User: Here is the target, the nicotinamide-nucleotide amidohydrolase PncC from Alphaproteobacteria: MFPNKIKNKAKIVFKLCLKKKIKLAFAESCTGGLLSSLITSFPNSSKIFTCGYVTYSNLSKEKMLGISKKKLKKYGAVSEEIAKLMAYSAAIKGNANIGVGITGIAGPGGATKTKKVGEVYIALSVFKNKKFIQNYLSNLPPNKGTREGIRLSSVDCALDCLLNICKSKVI
And the starting nanobody: QVQLQESGGGLVQAGGSLRLSCAASGSIDTDSTMGWYRQAPGKQREFVAISGNKNNLRAGSVKGRFTISRDNAKNTVYLQMNSLEPEDTAVYYCNVGDDDDTYWGQGTQVTVSA

Co-folded model of the target and the binder:
Amino acid sequence: MFPNKIKNKAKIVFKLCLKKKIKLAFAESCTGGLLSSLITSFPNSSKIFTCGYVTYSNLSKEKMLGISKKKLKKYGAVSEEIAKLMAYSAAIKGNANIGVGITGIAGPGGATKTKKVGEVYIALSVFKNKKFIQNYLSNLPPNKGTREGIRLSSVDCALDCLLNICKSKVI
Amino acid sequence: QVQLQESGGGLVQAGGSLRLSCAASGSIDTDSTMGWYRQAPGKQREFVAISGNKNNLRAGSVKGRFTISRDNAKNTVYLQMNSLEPEDTAVYYCNVGDDDDTYWGQGTQVTVSA
Repeated sequence: MFPNKIKNKAKIVFKLCLKKKIKLAFAESCTGGLLSSLITSFPNSSKIFTCGYVTYSNLSKEKMLGISKKKLKKYGAVSEEIAKLMAYSAAIKGNANIGVGITGIAGPGGATKTKKVGEVYIALSVFKNKKFIQNYLSNLPPNKGTREGIRLSSVDCALDCLLNICKSKVI
Repeated sequence: QVQLQESGGGLVQAGGSLRLSCAASGSIDTDSTMGWYRQAPGKQREFVAISGNKNNLRAGSVKGRFTISRDNAKNTVYLQMNSLEPEDTAVYYCNVGDDDDTYWGQGTQVTVSA
């Protein structure tokens, strides 16, 4: 299950989104739906959460999120570019104010020549009045933790990003 | 009340670097965001970067060229700007935000000549 620290952070995100009438949509790869599961654990979560996509394969990113095979080949699935496209597509398809895209390597395998275990990219696409405003980018700090640790740290980082956006005037 | 003092602006040639600093006086919550916005002549103020307690966010438009950092002991946020282009010319504003309140500095001018 989730550590209390992460649950409490998610509750704050939930309350802020409810207060500000912000709707969320997620596209998750390495986190496997953990962020969606956490946000939906609160009663009335349907008021602030529209959908979650678990796009664990390149084919699913293409079919479900419309991310072209050419871009997946060019940037690799674990990249800022693909995280941005995941976030954008989740928000559009989910009709949300904020889309979150998470892609990375939770391990213990999956590293490549250029991408290491623990490398996770997080993007947020923000919409206001149904118009795209901007992408926001973050990444998981370097981490040699376990698979579970990297997945939980990715959820924690995404929550911090949401808090930063919700606490600021950008939305 | 929180008062913000920006510094580090100036004139620089394209390709150059600048480091902006913003020191906050007064009490700020450890969970407050500190960040940077900019406003070019004739344009709306736009987001550049925010540093939260544990994580940073940056605008996609400044990808890789700008790095935000924060020194909580000094209540100071920094913006390292590299590979500057004339399009980066703007007044850069420091911002501290919480749930309902936002504090702005007076701004520091950054001018990037061709």
How does it sit?

Advisor: Mostly on CDR2, numbering each chain sequentially. The binder's Leu57 rests against the target's Tyr136, Cys161 and Ile165, between a strand and a helix. Binder residues 56, 58 and 60 hydrogen-bond along that strand, while Thr33 and Ile50 meet the helix at target Asn164. All structures and binding outcomes here are computed, not measured. Each mutant is compared with the template, the best design so far.

User: Does T33H carry any binding penalty?

Advisor: Yes, a predicted penalty. The binder's Thr33 lies against target Asn164, and with histidine there is no reliable pose to explain the loss.

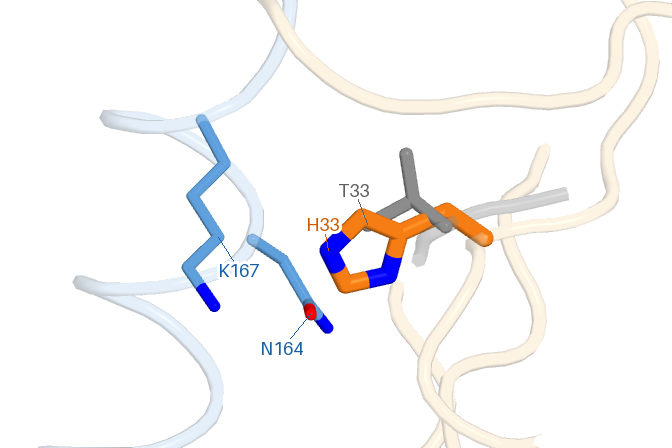
T33H beside Asn164 and Lys167, with the old side chain gray, the new one orange and target residues blue. Dashes in these pictures mark polar contacts in a single prediction; the text counts only contacts that most of the models share.

User: Is G52M an improvement or a regression?

Advisor: A predicted improvement, and the new template. The binder's Gly52 only grazes target Asn164, whereas methionine reaches Leu163, Asn164 and Lys167. Its flexible, nonpolar side chain probably fills vacant space along the helix.

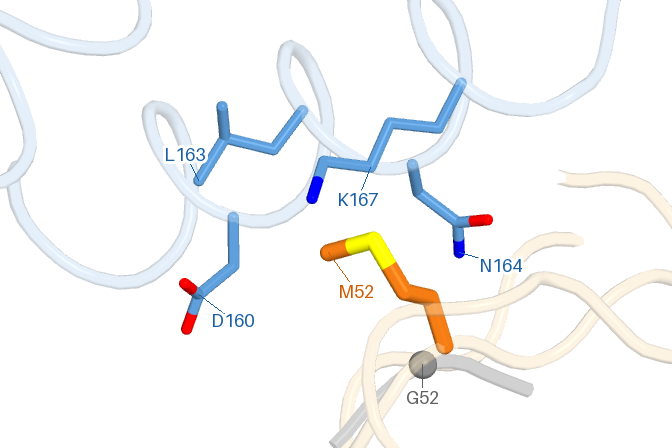
G52M with target Asp160, Leu163, Asn164 and Lys167.

User: Which binds more tightly, T33M+D98L or the template?

Advisor: The template, by a wide predicted margin. Its Thr33 nestles against target Asn164, Lys167 and Ser168, and its Asp98 skims Lys167 and Lys169. The mutant has no dependable pose, and neither mutation can be singled out.

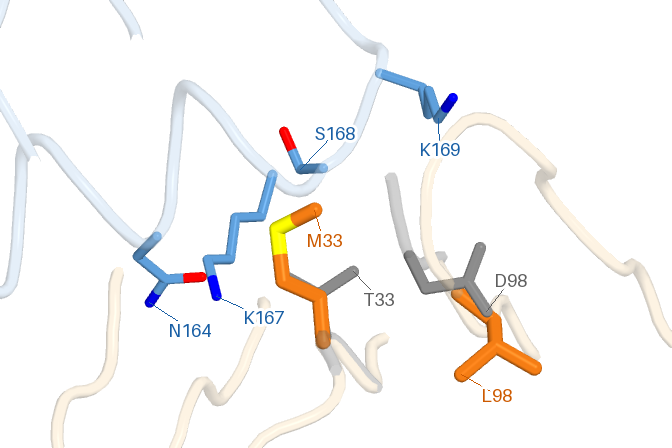
T33M+D98L laid onto the template's pose, with target Asn164, Lys167, Ser168 and Lys169.

User: What happens to binding with L57G+D99S?

Advisor: It probably deteriorates. Glycine gives up the binder's Leu57 contacts with target Tyr136, Cys161, Asn164 and Ile165, and the pose shifts. Binder residue 99 moves its backbone hydrogen bond from target Lys169 to Lys167. The lost hydrophobic packing seems the likelier cause.

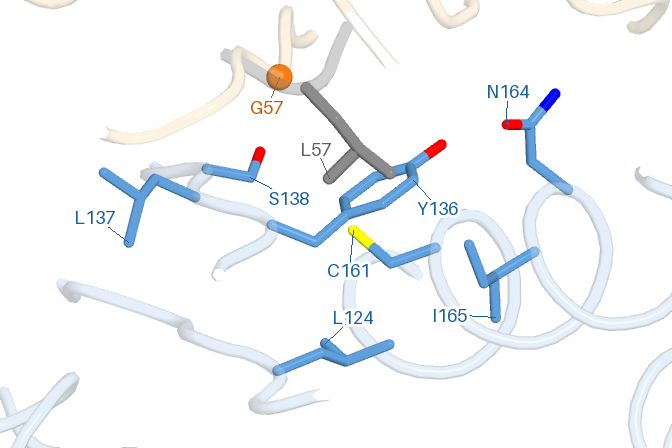
L57G with target residues including Tyr136, Cys161 and Ile165.

User: Will L57D+D99H engage the target more strongly?

Advisor: No, far less strongly, the prediction says. No trustworthy pose emerges. Putting a charge in the binder's hydrophobic Leu57 site is plausibly costly, though histidine also replaces Asp99, whose backbone bonds to target Lys169.

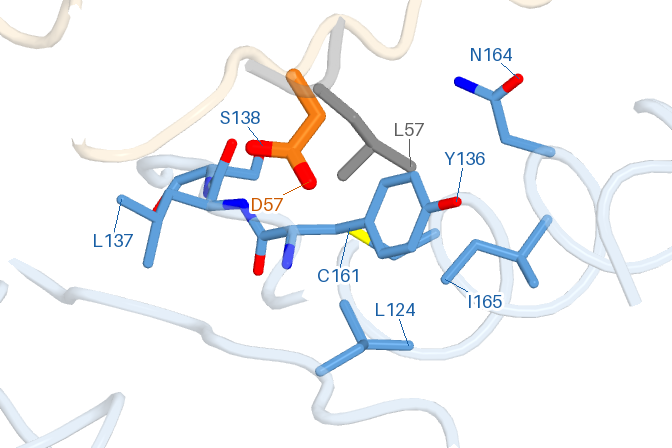
L57D laid onto the template's pose, with target residues including Tyr136, Cys161 and Ile165.

User: Any penalty from G97V+D98T?

Advisor: None; it's a predicted bonus, and becomes the template. The old CDR3 residues only brush the target around Lys167, and the new ones make no lasting contact. The pose shifts, bringing binder Met52 onto target Asp160 and binder Asn55 onto Cys157, so the benefit may be indirect.

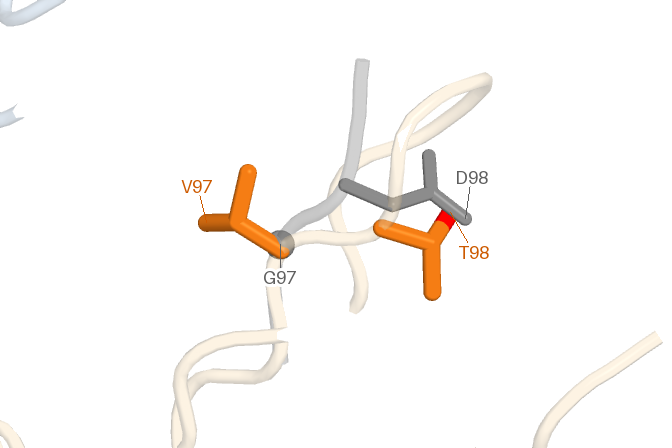
G97V+D98T, with the old binder laid onto the new pose and no target residue near enough to draw.

User: Is N56K a step forward or back?

Advisor: A step back in predicted binding. Either binder residue hydrogen-bonds to target Ser138 through the backbone, and neighboring Asn55 even gains a bond to target Asp160. The contacts don't explain the decline.

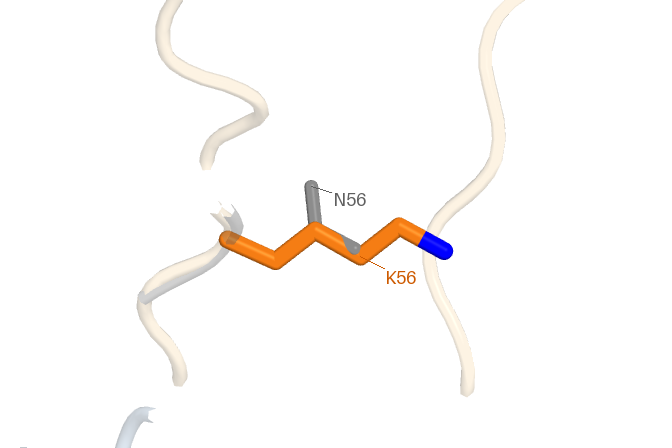
N56K, with no target residue near enough to draw.

User: Between N55I+L57V and the template, which holds tighter?

Advisor: The template is predicted to. The binder's Ile55 meets target Cys157 just as asparagine does. Its Val57 keeps target Tyr136 and Cys161 and adds Leu137 and Ser138, but loses Ile165. Valine may be too short to span strand and helix.

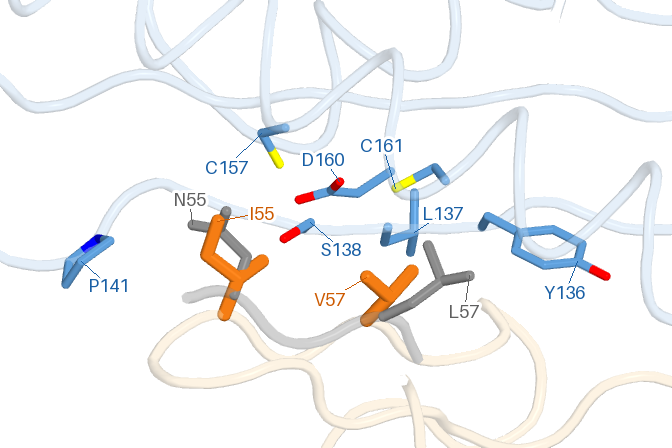
N55I+L57V with target residues including Tyr136, Leu137, Cys157 and Cys161.

User: What does T33W+L57G do to binding?

Advisor: It probably deteriorates sharply. The binder's Trp33 covers target Asp160, Leu163 and Asn164, far more than threonine does, but Gly57 merely skims the strand and loses Cys161 and Ile165. Emptying the leucine's site may outweigh that coverage, although tryptophan could also contribute to the loss.

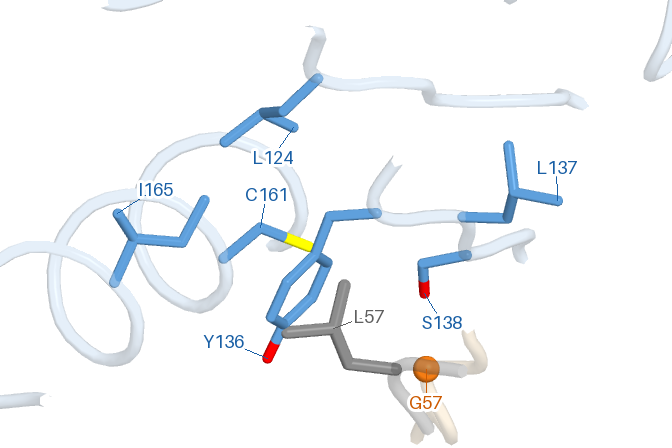
L57G with target residues including Tyr136, Leu137, Cys161 and Ile165.

User: Will L57V+R58K strengthen the grip?

Advisor: No, it is expected to weaken it. The binder's Lys58 preserves arginine's salt bridge to target Glu80 and its contacts with Leu137. Binder Val57 again misses target Ile165, which suggests that leucine's reach matters.

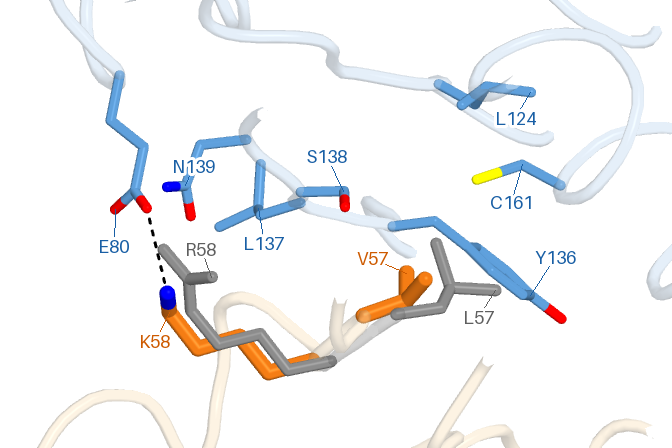
L57V+R58K with target residues including Glu80, Tyr136, Leu137 and Cys161.

User: Is there a cost to R58Y+D99L?

Advisor: No, there's a predicted gain, making this the template. The binder's Tyr58 keeps the backbone bond to target Leu137 but drops the salt bridge to Glu80, which binder Lys63 takes up. Binder Leu57 and Ala59 gain packing on target Leu137 and Tyr136, respectively. Residue 99 has no steady contact before or after. A snugger fit along the strand may explain the gain, but neither mutation can claim it alone.

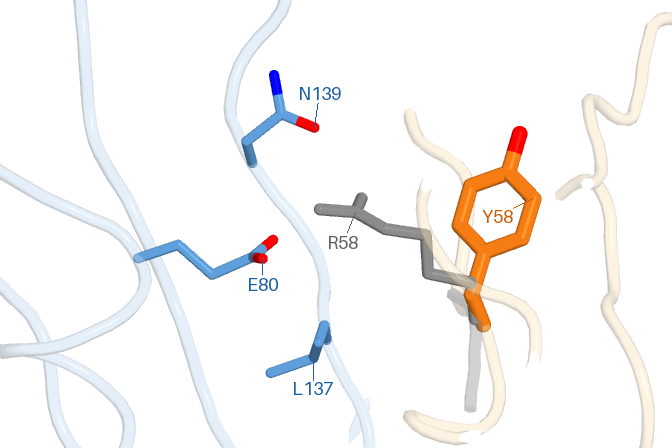
R58Y with target Glu80, Leu137 and Asn139.

User: Does K54D+A59I count as an improvement or a regression?

Advisor: A predicted regression. The binder's Ile59 adds target Gln134 to alanine's contact with Tyr136, while Asp54 loses lysine's faint contacts with target Pro141 and Asp156. Repulsion from Asp156 or crowding at the strand could be responsible.

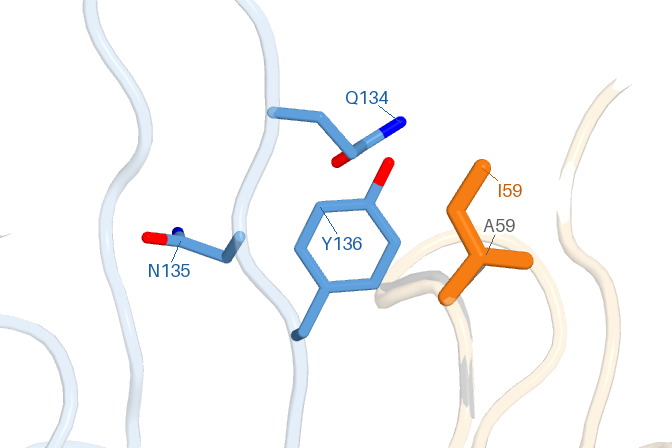
A59I with target Gln134, Asn135 and Tyr136.

User: Which is the tighter binder, M52H+K54R or the template?

Advisor: The template, and the predicted gap is large. The binder's His52 trades methionine's packing on target Asp160 and Cys161 for a hydrogen bond to Asp160, and Arg54 finds no steady partner. A rigid, polar ring may fill this spot poorly.

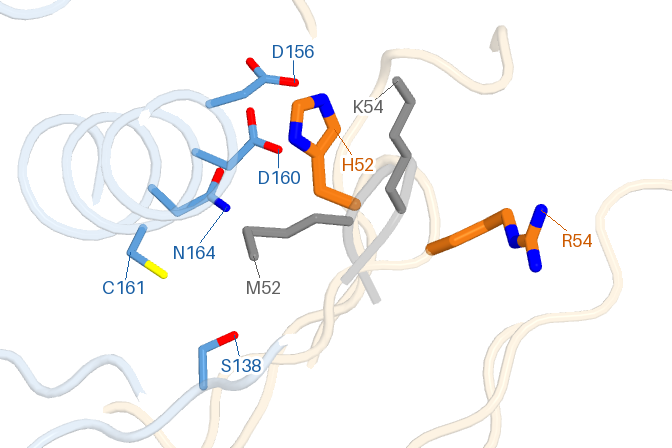
M52H+K54R with target residues including Asp156, Asp160 and Cys161.

User: How does binding respond to I50V+Y58H?

Advisor: It probably stays level, so the template stands. The binder's shorter Val50 draws back from target Asn164, which binder Thr33 and Met52 now engage, perhaps compensating. His58 keeps tyrosine's backbone bond to target Leu137.

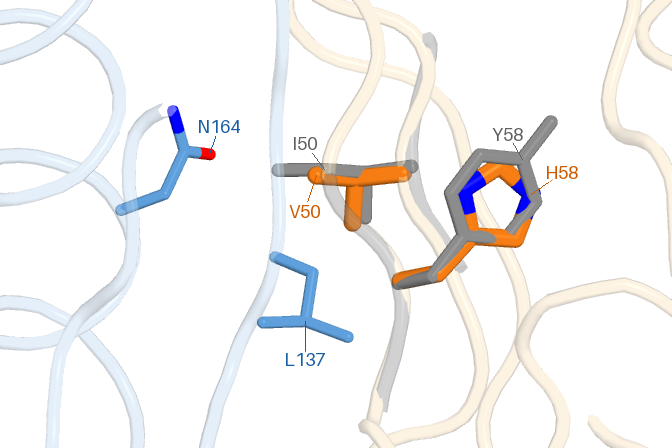
I50V+Y58H with target Leu137 and Asn164.

User: Will T33H+N55A let the binder engage more strongly?

Advisor: Yes, more strongly in the model, and it becomes the template. Where threonine only grazes target Asn164, the binder's His33 hydrogen-bonds to it and lies against it and Asp160. Binder Ala55 retains just light contact with target Cys157 and the nearby strand. CDR3 also settles in, with Val97 and Thr98 on target Lys167 and Leu99 on Ile12. T33H alone hurts the starting design, so its effect seems to depend on N55A, the intervening mutations or the shifted pose.

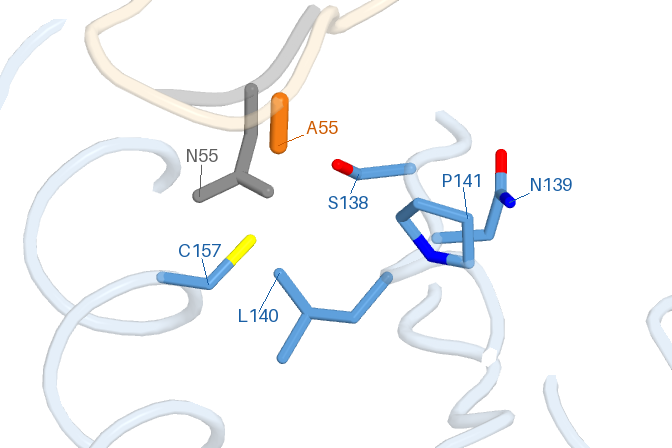
N55A with target Ser138, Asn139, Leu140, Pro141 and Cys157.

User: Any binding penalty from K54R?

Advisor: None predicted, and no bonus either, so the template stays. The binder's lysine just brushes target Leu140 and Pro141, while arginine lies against Leu140, hydrogen-bonds to Ser153 and forms a salt bridge with Asp156. The contacts don't explain why this brings no gain.

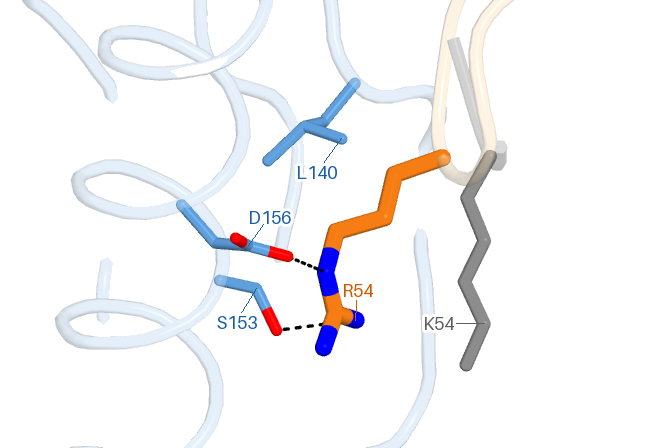
K54R with target Leu140, Ser153 and Asp156.

User: Which design comes out best overall?

Advisor: The one carrying T33H+G52M+N55A+R58Y+G97V+D98T+D99L, with a confidently modelled interface and far better predicted binding than the start.
Its sequence: QVQLQESGGGLVQAGGSLRLSCAASGSIDTDSHMGWYRQAPGKQREFVAISMNKANLYAGSVKGRFTISRDNAKNTVYLQMNSLEPEDTAVYYCNVVTLDDTYWGQGTQVTVSA

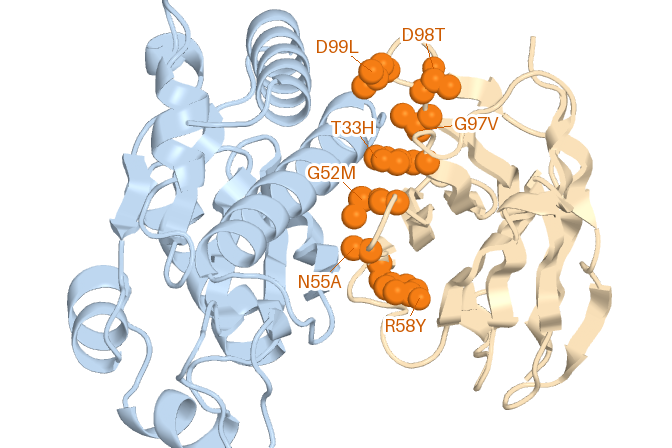
The final complex, target pale blue and binder pale orange, with side chains that differ from the start as orange spheres.

User: So what does this target want from a binder?

Advisor: The predictions favor a binder that bridges the target's strand from Gln134 to Ser138 and its helix from Asp160 to Lys167. Leucine at binder position 57 spans them, touching target Tyr136, Leu137, Cys161 and Ile165. Every mutant replacing it does worse, though each carries another mutation too. Methionine at binder position 52 supplies flexible packing on the helix, and in the final setting His33 adds a hydrogen bond to target Asn164.

Along the strand, backbone hydrogen bonds from binder positions 56, 58 and 60 appear central. Position 58 needs no positive charge in the final pose, where binder Lys63 pairs with target Glu80. The best design keeps alanines at 55 and 59, and has uncharged residues at 97 to 99 against target Lys167 and Ile12.

The predictions argue against a short or charged side chain at binder position 57, lysine at 56 and, less certainly, histidine at 52. They also caution against trusting extra contacts alone, since Arg54 gains a salt bridge with no predicted benefit.